Student: The target is a mannose-6-phosphate isomerase type II C-terminal domain-containing protein: MTKEVKIEKDLSRPWGGFVKFIENKPCTVKILQIKKGESLSLQSHKLREEFWYVVSGKIRVTIGKSLKSLKKKILKEGQFISVPKNFLHRIEAVENSKILEISIGRFKENDEIRYEDKYGRK

The starting binder is a nanobody, numbered sequentially along its chain: EVQLVESGGGVVQPGRSLRLSCAASGFTPVESVDHWVRQAPGKGLEWIGNINKEGITKYNPSLKSLVTISRDDSTNTLYLQMNSLRAEDTAIYYCARITLSPLDVFIWSLSRSWGKGTLVTVSS

The predicted pose of the binder on its target:
């Protein structure tokens, strides 16, 4: 079942506004620092969904439900992507990049599945 | 990208009214809020109010009786009507747009655009 991801936000505050990624749920938050030209493996996980927010730099994200439906998207500073549970995903750094990663749900080492990469890891 | 350009400033006598315009170019966003802000000489930024995509306005309580914010969606233009102007209303007036734009099913862009400002001088 594919559900549209809802982004909770309030952009009408006198000081500006906010976008809310998570509220009152277990999560793991990381800053990923990825050197230009490096990439993470193509993977999926059953127990977590994620958000990736580009703090700085530029990345290419591969994402899809299956190896046959992968699409590549370019994200730059100020943009973010939702990665649903069980979606295949990979980050490649087009420039030196810092990414805020918010992983919502339970982390388990063996929950990660790595895939044979038809597109190469570069 | 959204570009914002304010206009309608100038020298105006106390007690008069003035309407400022903010022309927005670019994509009509699914989720955005437009703000008016001003900065008087030697002072910090003062929020005047905003209008959301549904036309609902909020105002700085200290200015509520003196200002009205509106938007003409057919021309993508934001307006600030100011009445009973006083010398203390002399300021540079800016419009700003905060947008959360869906770029794809899974991708969003959170951005903020400011205009360059328009000067209003209230002088007897």

Where do they meet?

Tutor: The binder's CDR3 runs along a target strand, making backbone hydrogen bonds with target G78, F80 and S82. CDR1, CDR2 and framework W47 meet the target loop from K9 to P14. All structures and outcomes here are computed predictions, not laboratory measurements.

Student: In the first round, does I98L/P102L/I107V/W108Y make the binder stick better?

Tutor: Yes, it improves predicted binding and becomes the working design. Binder Y108 keeps the backbone bond to target F80 and lies against I7 and F80, though it loses the tryptophan's contact with V5. Binder L98 and V107 keep their predecessors' partners, while position 102 still has no steady contact. Binder V105 gains a backbone hydrogen bond to target K73, which may help, but no single substitution can take the credit.

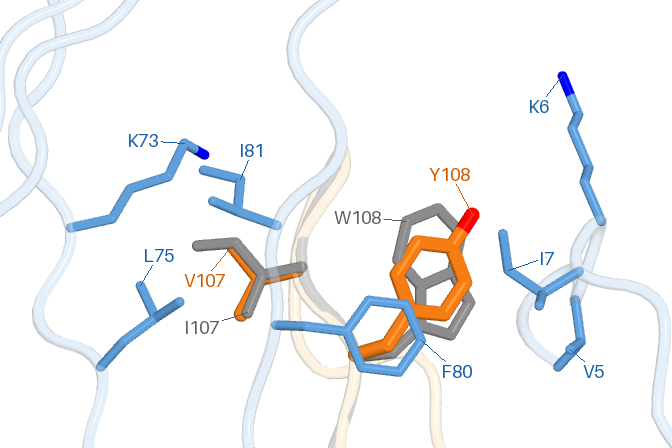
W108Y and I107V near target I7, L75, F80 and I81, with old side chains gray, new ones orange and target residues blue. These views use one predicted model apiece and draw its polar contacts as dashes; the text counts only contacts that most of the models share.

Student: Is V33I/V105I going to bind worse?

Tutor: Yes, far worse in the prediction, with no reliable pose. Binder V33 sits against target L11 and S12, where an extra carbon may not fit, although V105I could also contribute.

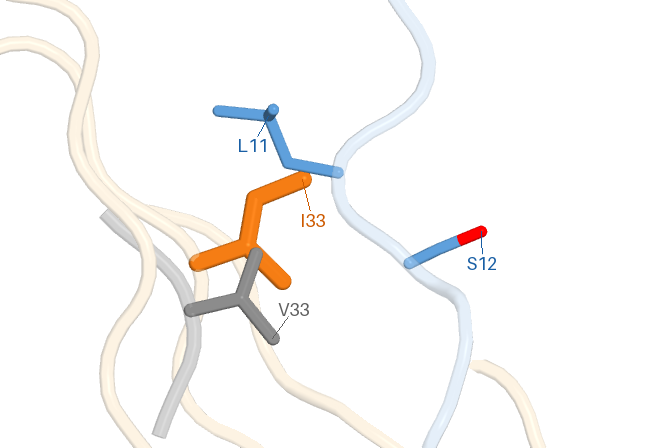
V33I beside target L11 and S12.

Student: Does E31D/L98V bind more tightly or more loosely than the working design?

Tutor: Much more loosely, as modelled. Binder D31 keeps the salt bridge to target K9 and adds contact with L11. The shorter binder V98 no longer reaches target G16, and binder F106 loses its packing against target S82. Lost packing seems a likelier cause than charge, which is unchanged.

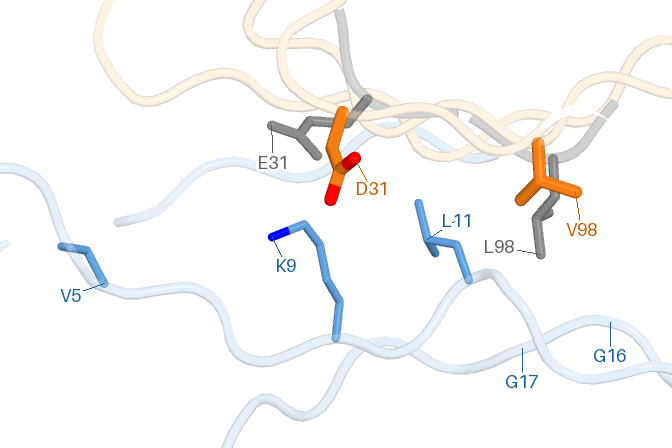
E31D and L98V with target K9, L11 and G16.

Student: Does V30A/D104E/F106M/V107L improve binding?

Tutor: No, predicted binding is far worse, and the binder's placement is uncertain. In the working design, D104 pairs with target K73, F106 rests on target P84 and F87, and V107 on target L75 and I81. Reshaping these neighbours together may spoil the fit along the strand.

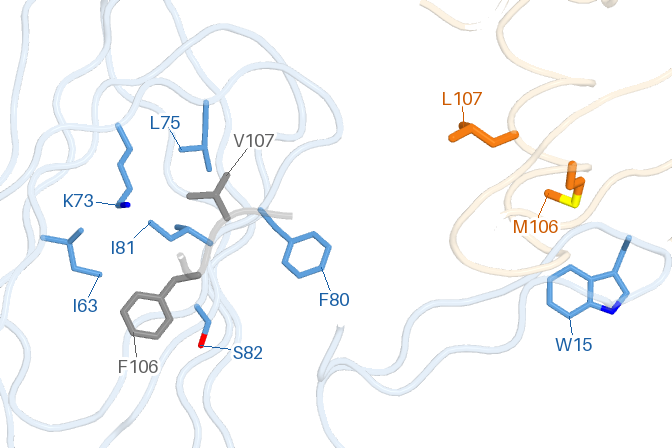
F106M and V107L, laid onto the earlier pose, near target L75, I81 and S82.

Student: Will E31R/N52D/L102Y/S109V bind worse?

Tutor: Yes, it is predicted to be much worse, and no dependable pose emerges. E31R replaces the acid facing target K9 with a positive charge, so repulsion is plausible. The other three positions have little or no contact to lose.

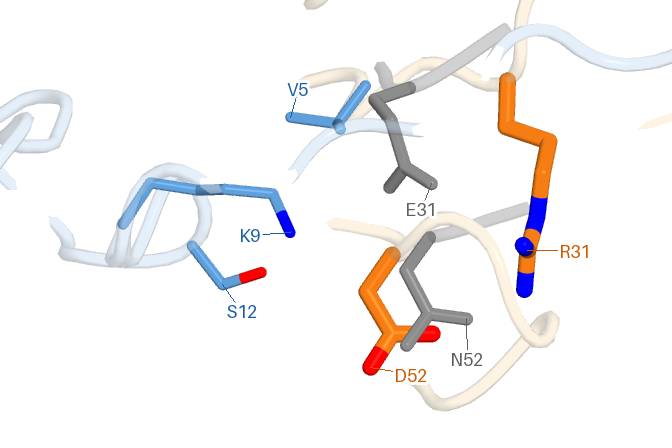
E31R and N52D, overlaid on the earlier pose, with target K9 and S12.

Student: Is V30A/L100N/F106G/V107L tighter or looser?

Tutor: Far looser by prediction, with no clear placement. Binder L100 nestles among target I7, K9, V19 and F80, a largely hydrophobic patch that probably suits asparagine poorly. Glycine at binder 106 may also loosen the backbone that pairs with target S82.

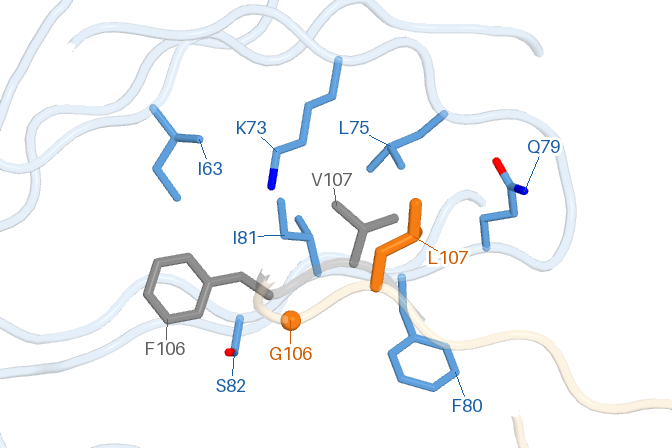
F106G and V107L near target L75, I81 and S82.

Student: Does H35R/T99A/V105W/V107W make it stick better?

Tutor: No, modelled binding is much worse, and the pose is unreliable. Binder H35 ordinarily hydrogen-bonds to the backbone of target L11, and binder V107 fits against target K73, L75 and I81. Arginine and tryptophan may be too large for those places.

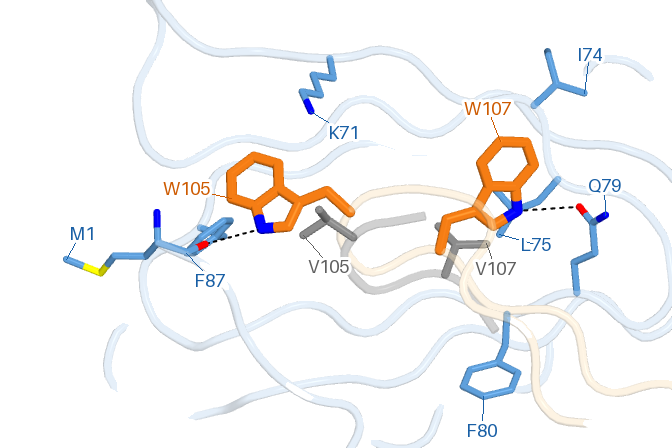
V107W and V105W with target K71, L75 and F80.

Student: Is L100I/F106I going to bind worse?

Tutor: Yes, far worse in the prediction, without a trustworthy pose. Both positions stay hydrophobic, so shape may be the issue. Isoleucine branches nearer the backbone than leucine and might fit poorly where binder L100 meets target V19 and F80. Binder 106 also gives up its ring beside target P84, so the effects cannot be separated.

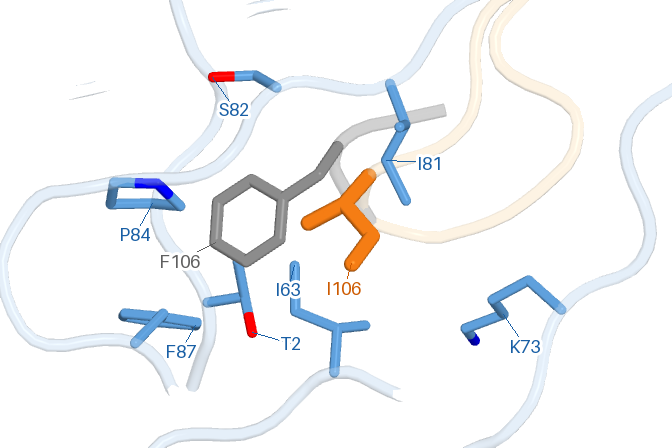
F106I near target S82, P84 and F87.

Student: Does E31D/I56T/F106N/S109T bind more tightly or more loosely?

Tutor: More tightly, as predicted, and it becomes the working design. Where binder S109 only grazes the target, T109 hydrogen-bonds to the backbone of target G78 and leans on Q79. Threonine also favors extended backbones. Binder N106 loses target P84 and F87 but keeps the backbone bond to S82, and binder R112 gains a hydrogen bond to the backbone of target W15. Binder T56 has no steady contact, and D31 still pairs with target K9. Since E31D is tolerated here, L98V looks the likelier problem in their shared round.

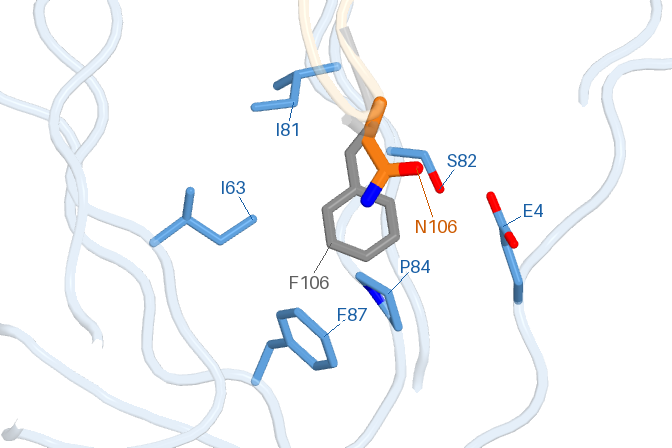
F106N beside target S82, P84 and F87.

Student: Does V33L/D104E strengthen binding?

Tutor: No, predicted binding is far weaker, and the pose shifts. Binder 33 moves from target L11 and S12 to I7 and K9, and binder D31 loses its salt bridge to target K9. Binder E104 still pairs with target K73. As with V33I, a larger residue at 33 may crowd the target loop.

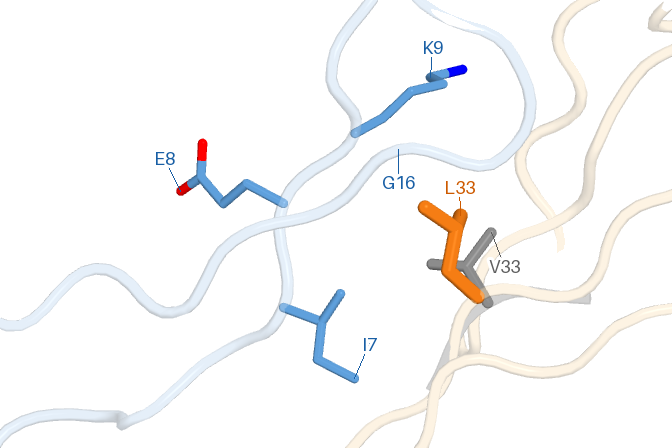
V33L near target I7 and K9, with the old binder laid onto the new pose.

Student: Will L103D/Y108R bind worse?

Tutor: Yes, much worse as computed, with no settled placement. Binder L103 lies against target Q79, and binder Y108 against target I7 and F80. Charged side chains are costly to bury and probably replace that packing poorly.

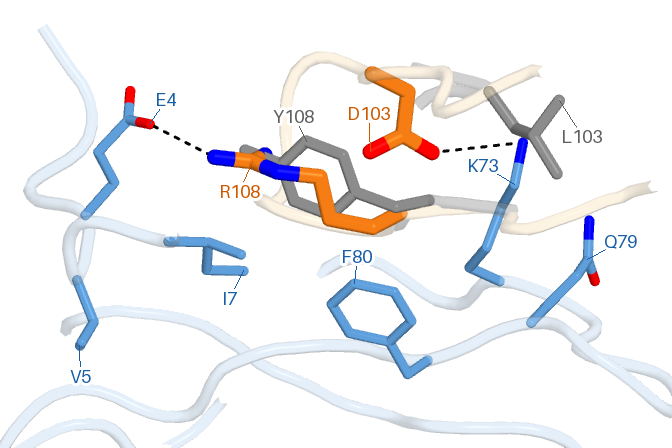
Y108R and L103D with target I7, Q79 and F80.

Student: Is H35D/N106L/Y108N/L110V tighter or looser than the working design?

Tutor: Far looser in the prediction, and its pose is uncertain. Y108N removes the ring covering target I7 and F80, L110V shortens the side chain reaching target V19, and H35D may break the hydrogen bond to target L11. Any of these could matter.

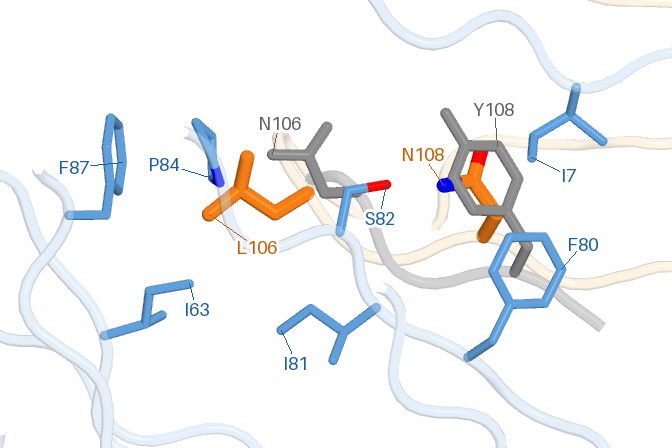
N106L and Y108N near target I7, F80 and S82.

Student: Does V105E/R112W make the binder stick better?

Tutor: Yes, predicted binding improves, and both substitutions join the working design. Binder E105 keeps the backbone hydrogen bond to target K73 and adds a salt bridge to target K71, so two neighbouring acids now face two lysines. Binder W112 trades the arginine's hydrogen bond to target W15 for packing against G16, whose lack of a side chain can let a ring lie close. Elsewhere, binder L100 firms up its contact with target V19, while binder H35 loses target S12. Either substitution could account for the gain.

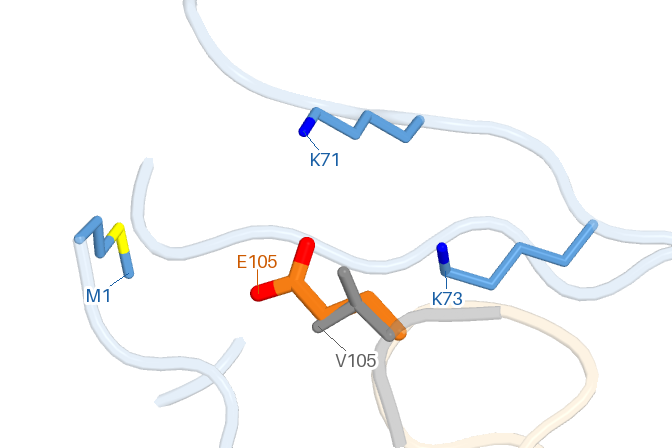
V105E with target K71 and K73.

Student: Is L98Q/L100W/N106H/T109K going to bind worse?

Tutor: Yes, it is expected to be far worse, with no reliable pose. L98Q puts a polar group by target L11, L100W may overfill the space beside target V19 and F80, and T109K may forfeit the hydrogen bond to target G78.

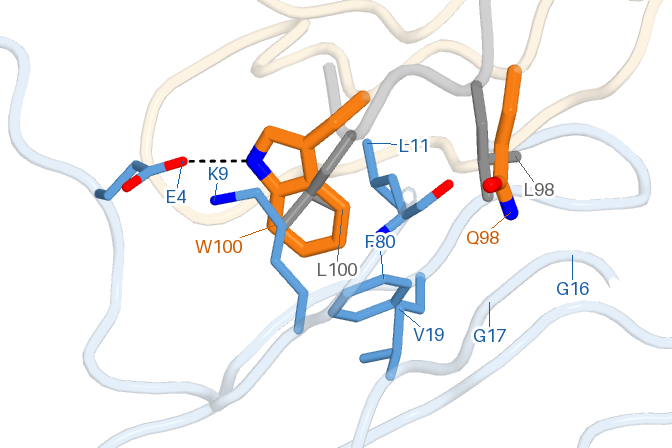
L100W and L98Q near target L11, G16, V19 and F80.

Student: Does D31V/K58W/L102F/N106F hold more tightly or more loosely?

Tutor: Much more loosely by prediction, and it cannot be placed with confidence. D31V removes the acid paired with target K9, and K58W adds bulk near target S12. Phenylalanine at binder 106 is tolerated in earlier designs, making it a less obvious suspect.

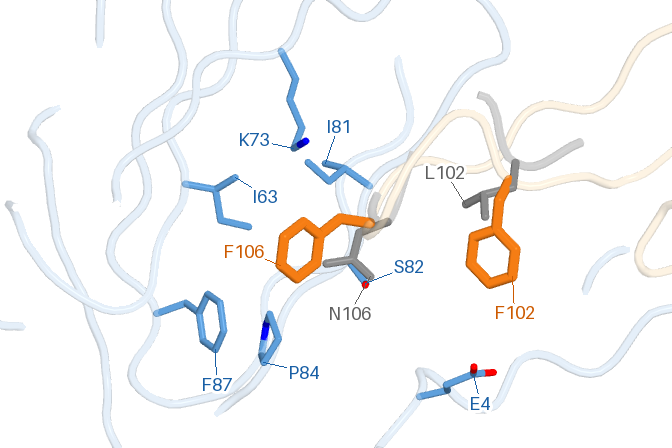
N106F and L102F with target K73, S82, P84 and F87.

Student: Does L100Q/N106Q/V107W/T109Q improve binding?

Tutor: No, modelled binding is far worse, with no convincing pose. Glutamine at binder 100 brings polarity to target I7, V19 and F80, while tryptophan at binder 107 may crowd target L75 and I81. The hydrogen bond from binder T109 to target G78 is also at risk.

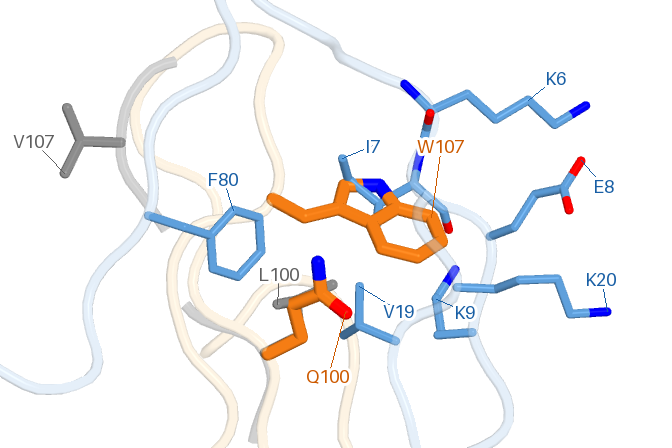
V107W and L100Q, laid onto the earlier pose, near target I7, V19 and F80.

Student: Will H35Y/L100I/E105Y/N106D bind worse?

Tutor: Yes, predicted binding drops sharply, and the placement is unclear. E105Y removes the charge that pairs with target K71, and L100I again changes the shape facing target V19 and F80. Every variant replacing binder L100 fares badly, though always alongside other substitutions.

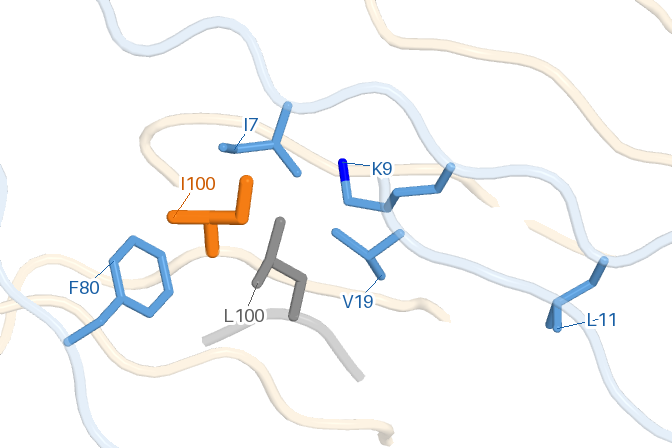
L100I among target I7, K9, V19 and F80.

Student: Which design comes out best overall?

Tutor: The one carrying E31D/I56T/I98L/P102L/V105E/F106N/I107V/W108Y/S109T/R112W. It is predicted to bind far better than the start, with moderate confidence in its interface. Its sequence is: EVQLVESGGGVVQPGRSLRLSCAASGFTPVDSVDHWVRQAPGKGLEWIGNINKEGTTKYNPSLKSLVTISRDDSTNTLYLQMNSLRAEDTAIYYCARLTLSLLDENVYTLSWSWGKGTLVTVSS

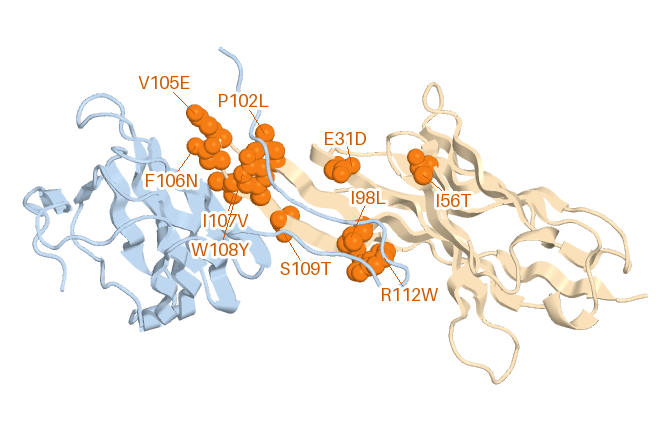
The final complex, with the target pale blue, the binder pale orange and side chains that differ from the start as orange spheres.

Student: What does this target want from a binder?

Tutor: The predictions favor a CDR3 that pairs with the target strand, with backbone bonds from binder 106 and 108 to target S82 and F80. Position 106 can do without a ring, whereas 108 appears to want an aromatic side chain over target I7 and F80. Binder leucines at 98, 100 and 110 cover the hydrophobic surface around target L11 and V19, a compact valine at 107 meets target L75 and I81, and threonine at 109 bonds to target G78.

Around that core, they favor acids at binder 31, 104 and 105, facing target K9, K73 and K71 respectively. Along the target loop, the best design keeps binder V33, W47 and N50 and adds W112.

They argue against enlarging binder 33, putting tryptophan at 107, shortening 98, replacing L100, or removing the ring at 108 or the acid at 31. Since every round changes several residues, each of these preferences remains an inference.